User: A methionine sits among leucines and phenylalanines at a site on this phosphopantetheine binding protein from Chitinophagaceae. What suits a minibinder there?

Target: MEVKDKIRAFIVKNMSVWDDDIVLADTDNIFEKGFVNSLFAMQLLNFAEQEFNITIDNSEIDIANFSSVSNMEQLVTRKLLLLHAR

Starting binder: NSLDERARRIFEKAQLALELSRYMTKEEREEFLRELQRLAEKGPITEEDIFDVAEEIAERREGDPDTEEDTAKIREVIERYRKRLAAQ

In silico complex, binder last:
Amino acid sequence: MEVKDKIRAFIVKNMSVWDDDIVLADTDNIFEKGFVNSLFAMQLLNFAEQEFNITIDNSEIDIANFSSVSNMEQLVTRKLLLLHAR
Amino acid sequence: NSLDERARRIFEKAQLALELSRYMTKEEREEFLRELQRLAEKGPITEEDIFDVAEEIAERREGDPDTEEDTAKIREVIERYRKRLAAQ
Repeated sequence: MEVKDKIRAFIVKNMSVWDDDIVLADTDNIFEKGFVNSLFAMQLLNFAEQEFNITIDNSEIDIANFSSVSNMEQLVTRKLLLLHAR
Repeated sequence: NSLDERARRIFEKAQLALELSRYMTKEEREEFLRELQRLAEKGPITEEDIFDVAEEIAERREGDPDTEEDTAKIREVIERYRKRLAAQ
């Protein structure tokens, strides 16, 4: 399963508690949709580190990186590339 | 920008939780998040809620030399964030 597909599945699973008919486009801003609270953000960060075996730096924890599936995929991909470039 | 400010506050709590979780075992991290989820059922999670749950984990393993350094790190993170909150 691709990085983007794993991220989308995690987010949609959280959202299905609210509405089974929700469709999440990869570029949708999840903060604008009102789906994100502090607990979900905590779970999302833990999921990203554990699922992809990366370390997310404090400076990378921002809305630019975590506002959409596409932005999260780009962050994860960059972190994975940096790990393998060593 | 009210969206950016709300997101910033959300991520401040999430960043705190992530920093603390790095000094926990996998089992402790799962317990940490599970307890925070239980508290969230009662209302919005506060920074003090996060401190309290992390301190419970630290207290449980107090005196164990194998985890002493990680336990000290948990307490350092809590102290740093308390100072930041007091300055706001």

Reply: Each mutated binder is compared with the template, the best design so far. Structures and binding changes alike are computed from a model's assessment of each interface, not measured.

User: What do L3H, A14W and Q15T do in the binder's first helix?

Reply: The design ranks far lower. Positions 3 and 15 let go of target F31/E32 and N58/I61, respectively. Alanine 14 lies against target A41 and M42, whereas tryptophan reaches toward target F31, V36 and S38. Its bulk may drive the accompanying shift in pose.

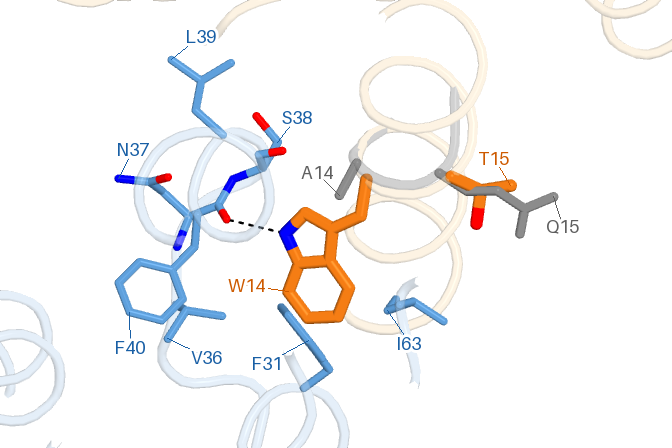
A14W and Q15T near target F31 and S38, with the old binder overlaid on the new pose: old side chains gray, new orange, target blue. In every panel, a dashed line is a polar contact in that particular model; the discussion ignores those that don't recur across predictions.

User: And R22A, R29F and Q37L?

Reply: Predicted binding is much weaker. In helix 2, F29 settles against target N46 and L37 keeps target L39. Alanine 22 loses arginine's salt bridge to target E49 and hydrogen bond to the target I56 backbone, plausibly the main cost.

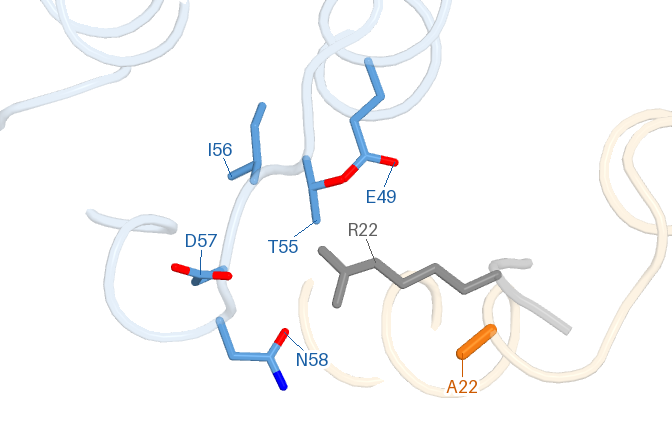
R22A near target E49 and I56.

User: What about F11N, R22I and R29W?

Reply: This ranks far lower. Phenylalanine 11 nestles among target F31, A41, I61, D62 and F66, but polar asparagine meets only target I63 in a shifted pose. Isoleucine 22 forfeits the salt bridge, and tryptophan 29's contacts around target M42 apparently cannot compensate.

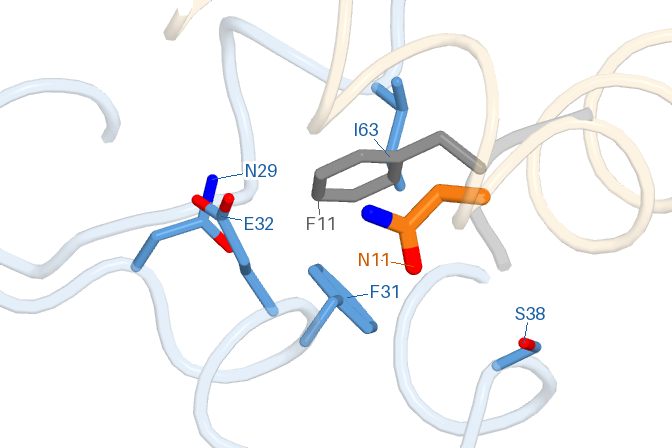
F11N near target F31 and I63, poses overlaid.

User: How do D4Y, F11V and R22N fare?

Reply: The design is predicted to bind much more weakly. The pose moves, valine 11 touches only target I63, and tyrosine 4 finds no steady partner. Asparagine 22 hydrogen-bonds to target N58 but lacks the charge to pair with target E49.

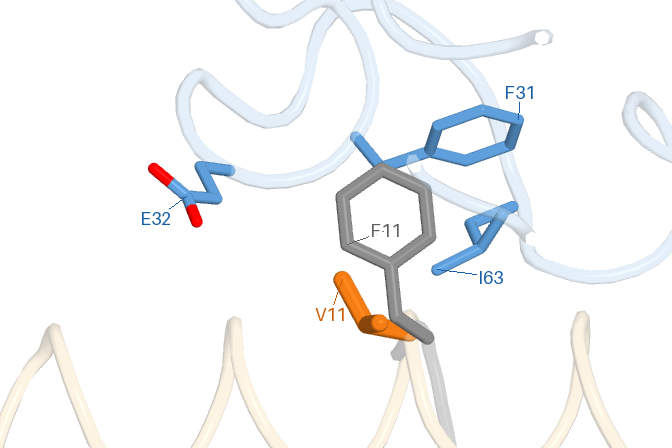
F11V near target F31 and I63, poses overlaid.

User: And Q15L, E19H and R22F?

Reply: They rank much lower. The new side chains gather on target I61 as the pose shifts. Losing E19's hydrogen bond to target N58 and R22's polar bonds may outweigh that packing.

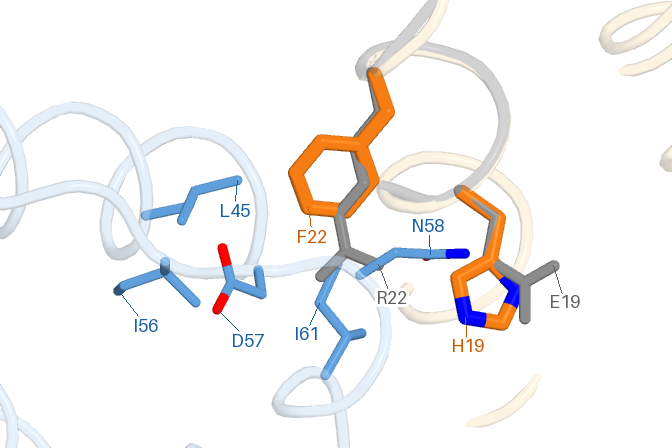
R22F and E19H near target N58 and I61, poses overlaid.

User: What happens with D4E, F11L and E30R?

Reply: This design ranks higher and becomes the template. Leucine 11 rests on target F31 and I63 in a shifted pose, where binder L18 occupies much of phenylalanine's former patch and binder R22 pairs with target D62. Binder E4 and R30 hardly engage, so leucine's hydrophobic fit is the likeliest cause, though it is not isolated.

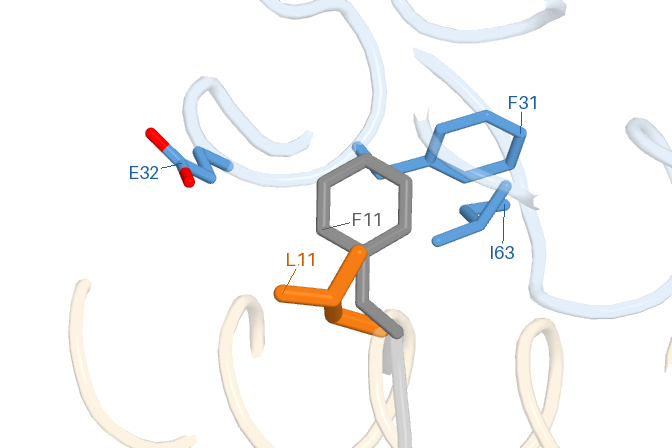
F11L near target F31 and I63, poses overlaid.

User: What about K13M, Q15E and Q37L?

Reply: The ranking is about level, so the template stays. Position 13 loosens from target S38, position 15 keeps target I63, and leucine 37 closes on target L39, perhaps an even trade.

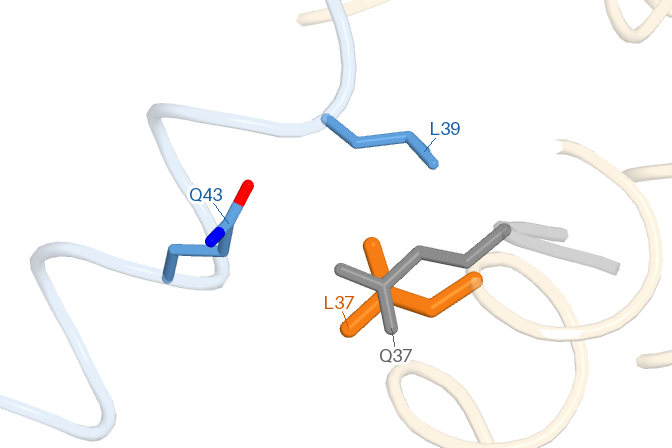
Q37L near target L39 and Q43.

User: And A14W, F32W and I45V?

Reply: Much weaker binding is predicted. Positions 32 and 45 keep target M42 and L39, respectively. Tryptophan 14 spreads well beyond alanine's footprint on target F31 and S38, while binder A7 and I10 lose contacts, suggesting that it props the helix away.

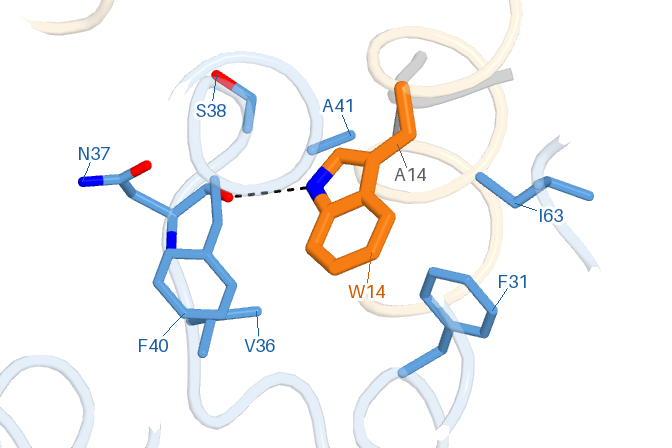
A14W near target F31, S38 and A41.

User: How about A17H, L18W and K26N?

Reply: That ranks far lower. Histidine 17 extends from target M42 to S38 and L39, tryptophan 18 loses leucine's contact with target M42, and asparagine 26 withdraws from target E49. Crowding or the lost positive charge could be responsible.

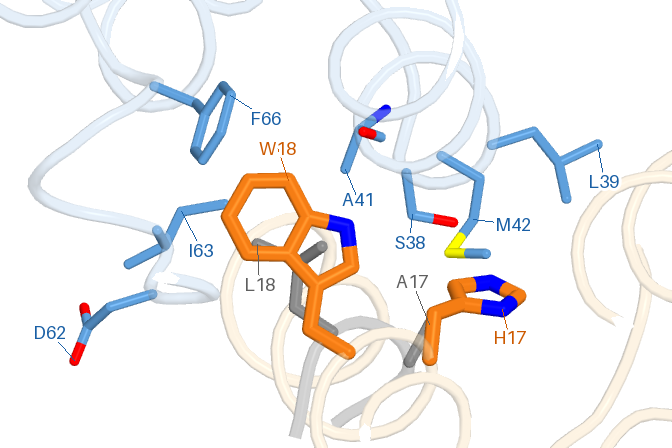
L18W and A17H near target M42, I63 and F66.

User: What do A17F, K26T and Q37D give?

Reply: The design is expected to bind far more weakly. Phenylalanine 17 also reaches target S38 and L39, possibly crowding a gap suited to alanine. Threonine 26 leaves target E49, and aspartate 37 only grazes target L39.

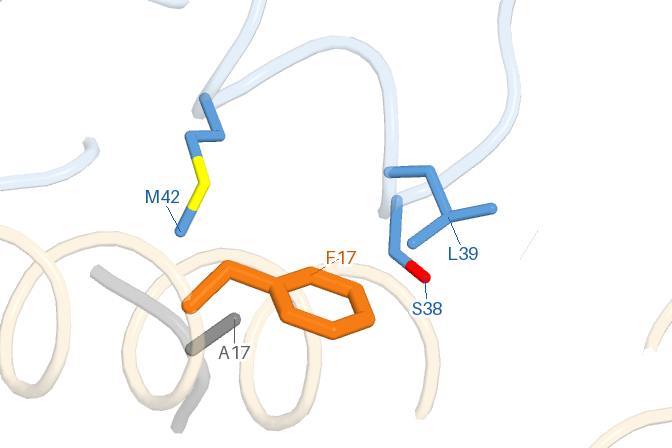
A17F near target S38, L39 and M42.

User: And L3I, R22Q and L36W?

Reply: This ranks lower. Glutamine 22 keeps the hydrogen bond to the target I61 backbone but loses the salt bridge to target D62. Position 3 disengages, and tryptophan 36 spreads around target L39 as binder I45 loses it. Any of these could contribute.

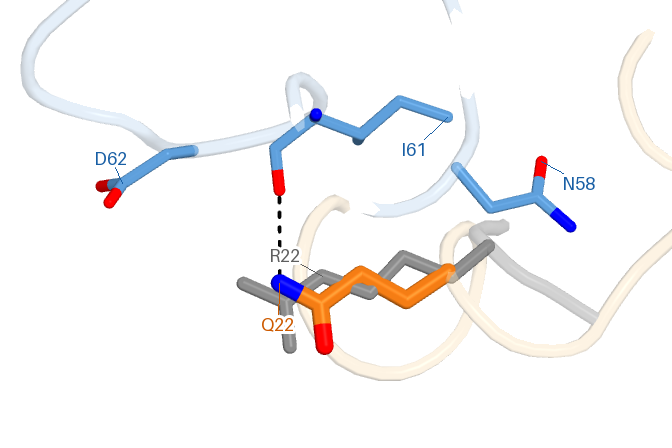
R22Q near target N58, I61 and D62.

User: What about A7D, Q15G and L33T?

Reply: Predicted binding weakens sharply. Aspartate 7 puts a like charge beside target E32, glycine 15 loses target I63 and may loosen the helix, and threonine 33 keeps target M42 but drops target Q43.

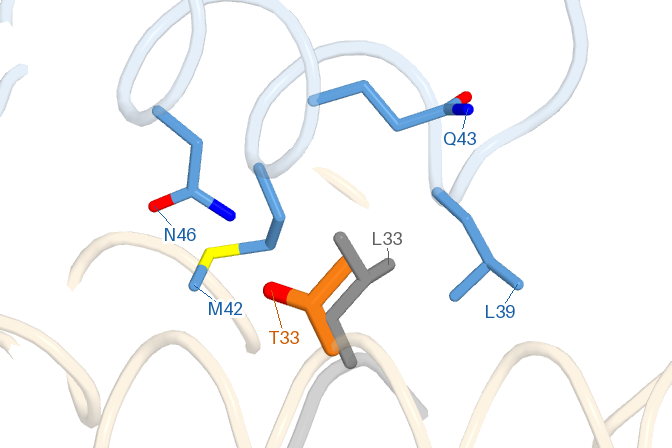
L33T near target M42 and Q43.

User: How do Q15A, R30E and A40Q fare?

Reply: The design is predicted to bind more tightly and becomes the template. Where alanine 40 only brushes target L39, glutamine lies against both target N37 and L39. Helix-friendly alanine 15 retains target I63, and position 30 stays peripheral. Glutamine's reach may explain the gain, although the mutations act together.

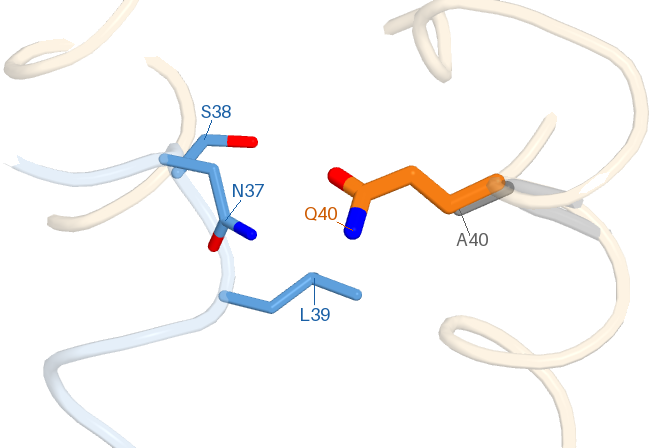
A40Q near target N37 and L39.

User: And I10S, S21Q and R22W?

Reply: They rank far lower. Serine 10 exchanges packing against target N37 and S38 for a hydrogen bond to the latter's backbone. Neither glutamine 21 nor tryptophan 22 holds a steady contact, so arginine's bonds to target N58 and I61 go unreplaced.

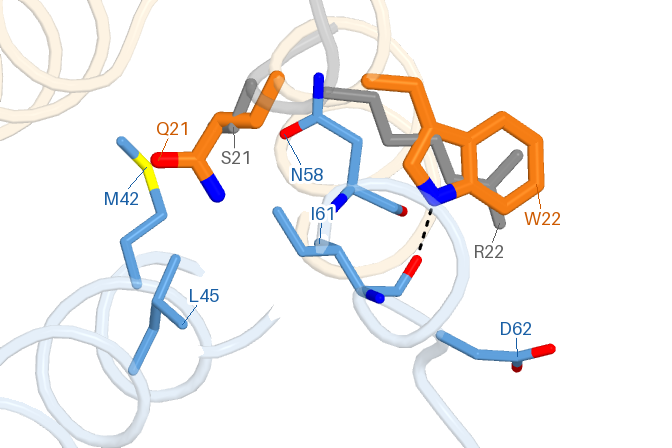
R22W and S21Q near target M42, N58 and I61.

User: What happens with L18M, E30R and Q37E?

Reply: Predicted binding is essentially unchanged, and the template stays. Flexible, hydrophobic methionine 18 covers nearly the same patch as leucine. Position 37 swaps target L39 for a hydrogen bond to target Q43, while position 30 still only skims target N46.

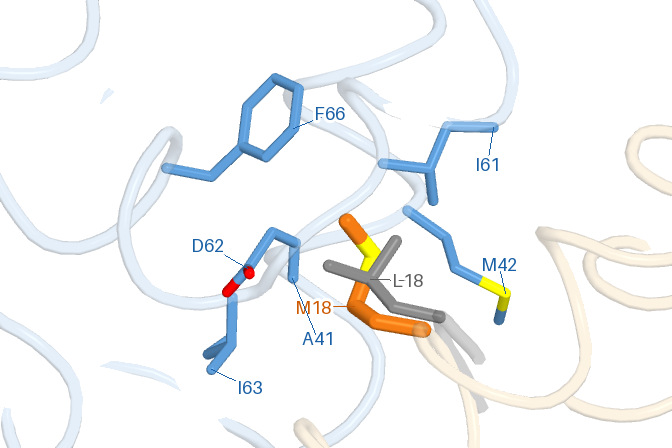
L18M near target A41, I61 and F66.

User: How about A7L, I10L and A17F?

Reply: The design ranks much lower. The new side chains add target K33, F31 and L39, respectively, but binder L18 loses target M42 and D62, and binder R29 loses its salt bridge to target E49. Bulk at 17 is again a suspect.

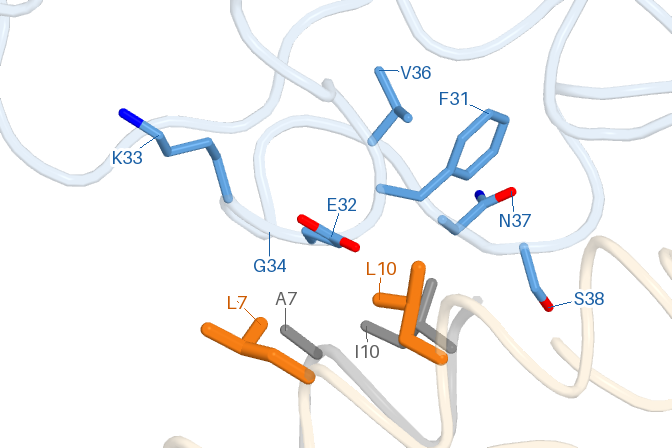
I10L and A7L near target F31, E32 and K33.

User: And L11H, R22L and Q40T?

Reply: Weaker binding is predicted. Histidine 11 brings a more polar group to target F31 and I63, leucine 22 loses the hydrogen bond to the target I61 backbone, and the shorter threonine 40 gives up target N37 and scarcely reaches target L39.

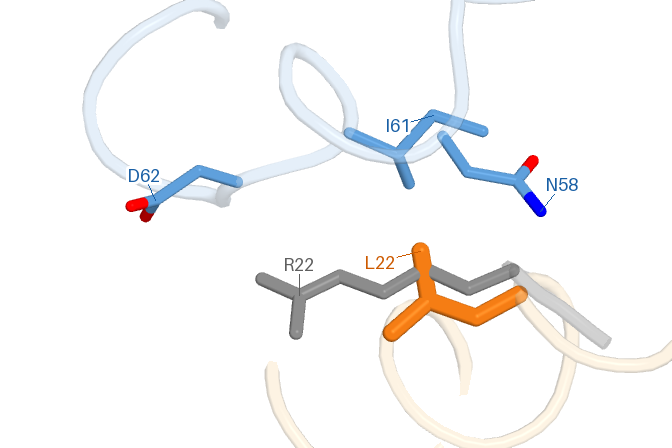
R22L near target N58, I61 and D62.

User: Which design is best overall?

Reply: The one carrying D4E, F11L, Q15A and A40Q, with position 30 back to glutamate. It ranks higher than the start, and its interface is confidently predicted.

Sequence: NSLEERARRILEKAALALELSRYMTKEEREEFLRELQRLQEKGPITEEDIFDVAEEIAERREGDPDTEEDTAKIREVIERYRKRLAAQ

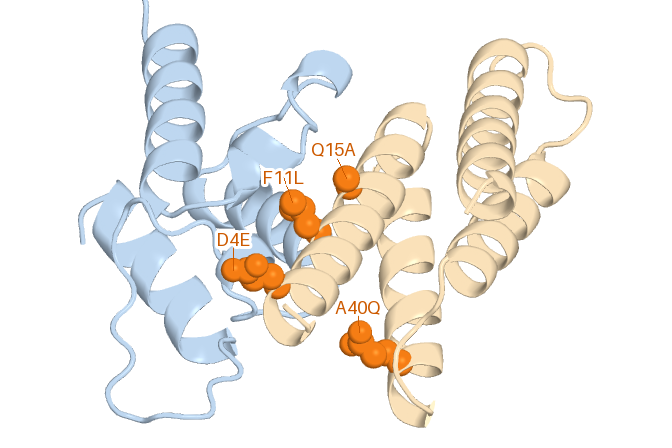
The final complex, target pale blue and binder pale orange, with side chains that differ from the start as orange spheres.

User: What does this target want from a binder?

Reply: The predictions favor medium-sized hydrophobic side chains along helix 1: isoleucine 10 against target N37 and S38, leucine 11 against target F31 and I63, and leucine or methionine 18 on the patch around target A41, I61 and F66. Alanine suits binder positions 14, 15 and 17, and arginine 22 supplies hydrogen bonds to target N58 and I61.

From helix 2, binder F32, L33 and L36 cover target M42 and L39, glutamine 40 reaches target N37, and arginine 29 pairs with target E49.

Because the mutations come in groups, single-position lessons remain inferences. Still, every design with a large ring at binder position 14 or 17, a polar residue at 11, or a replacement for arginine 22 ranks lower, so the predictions favor avoiding those changes.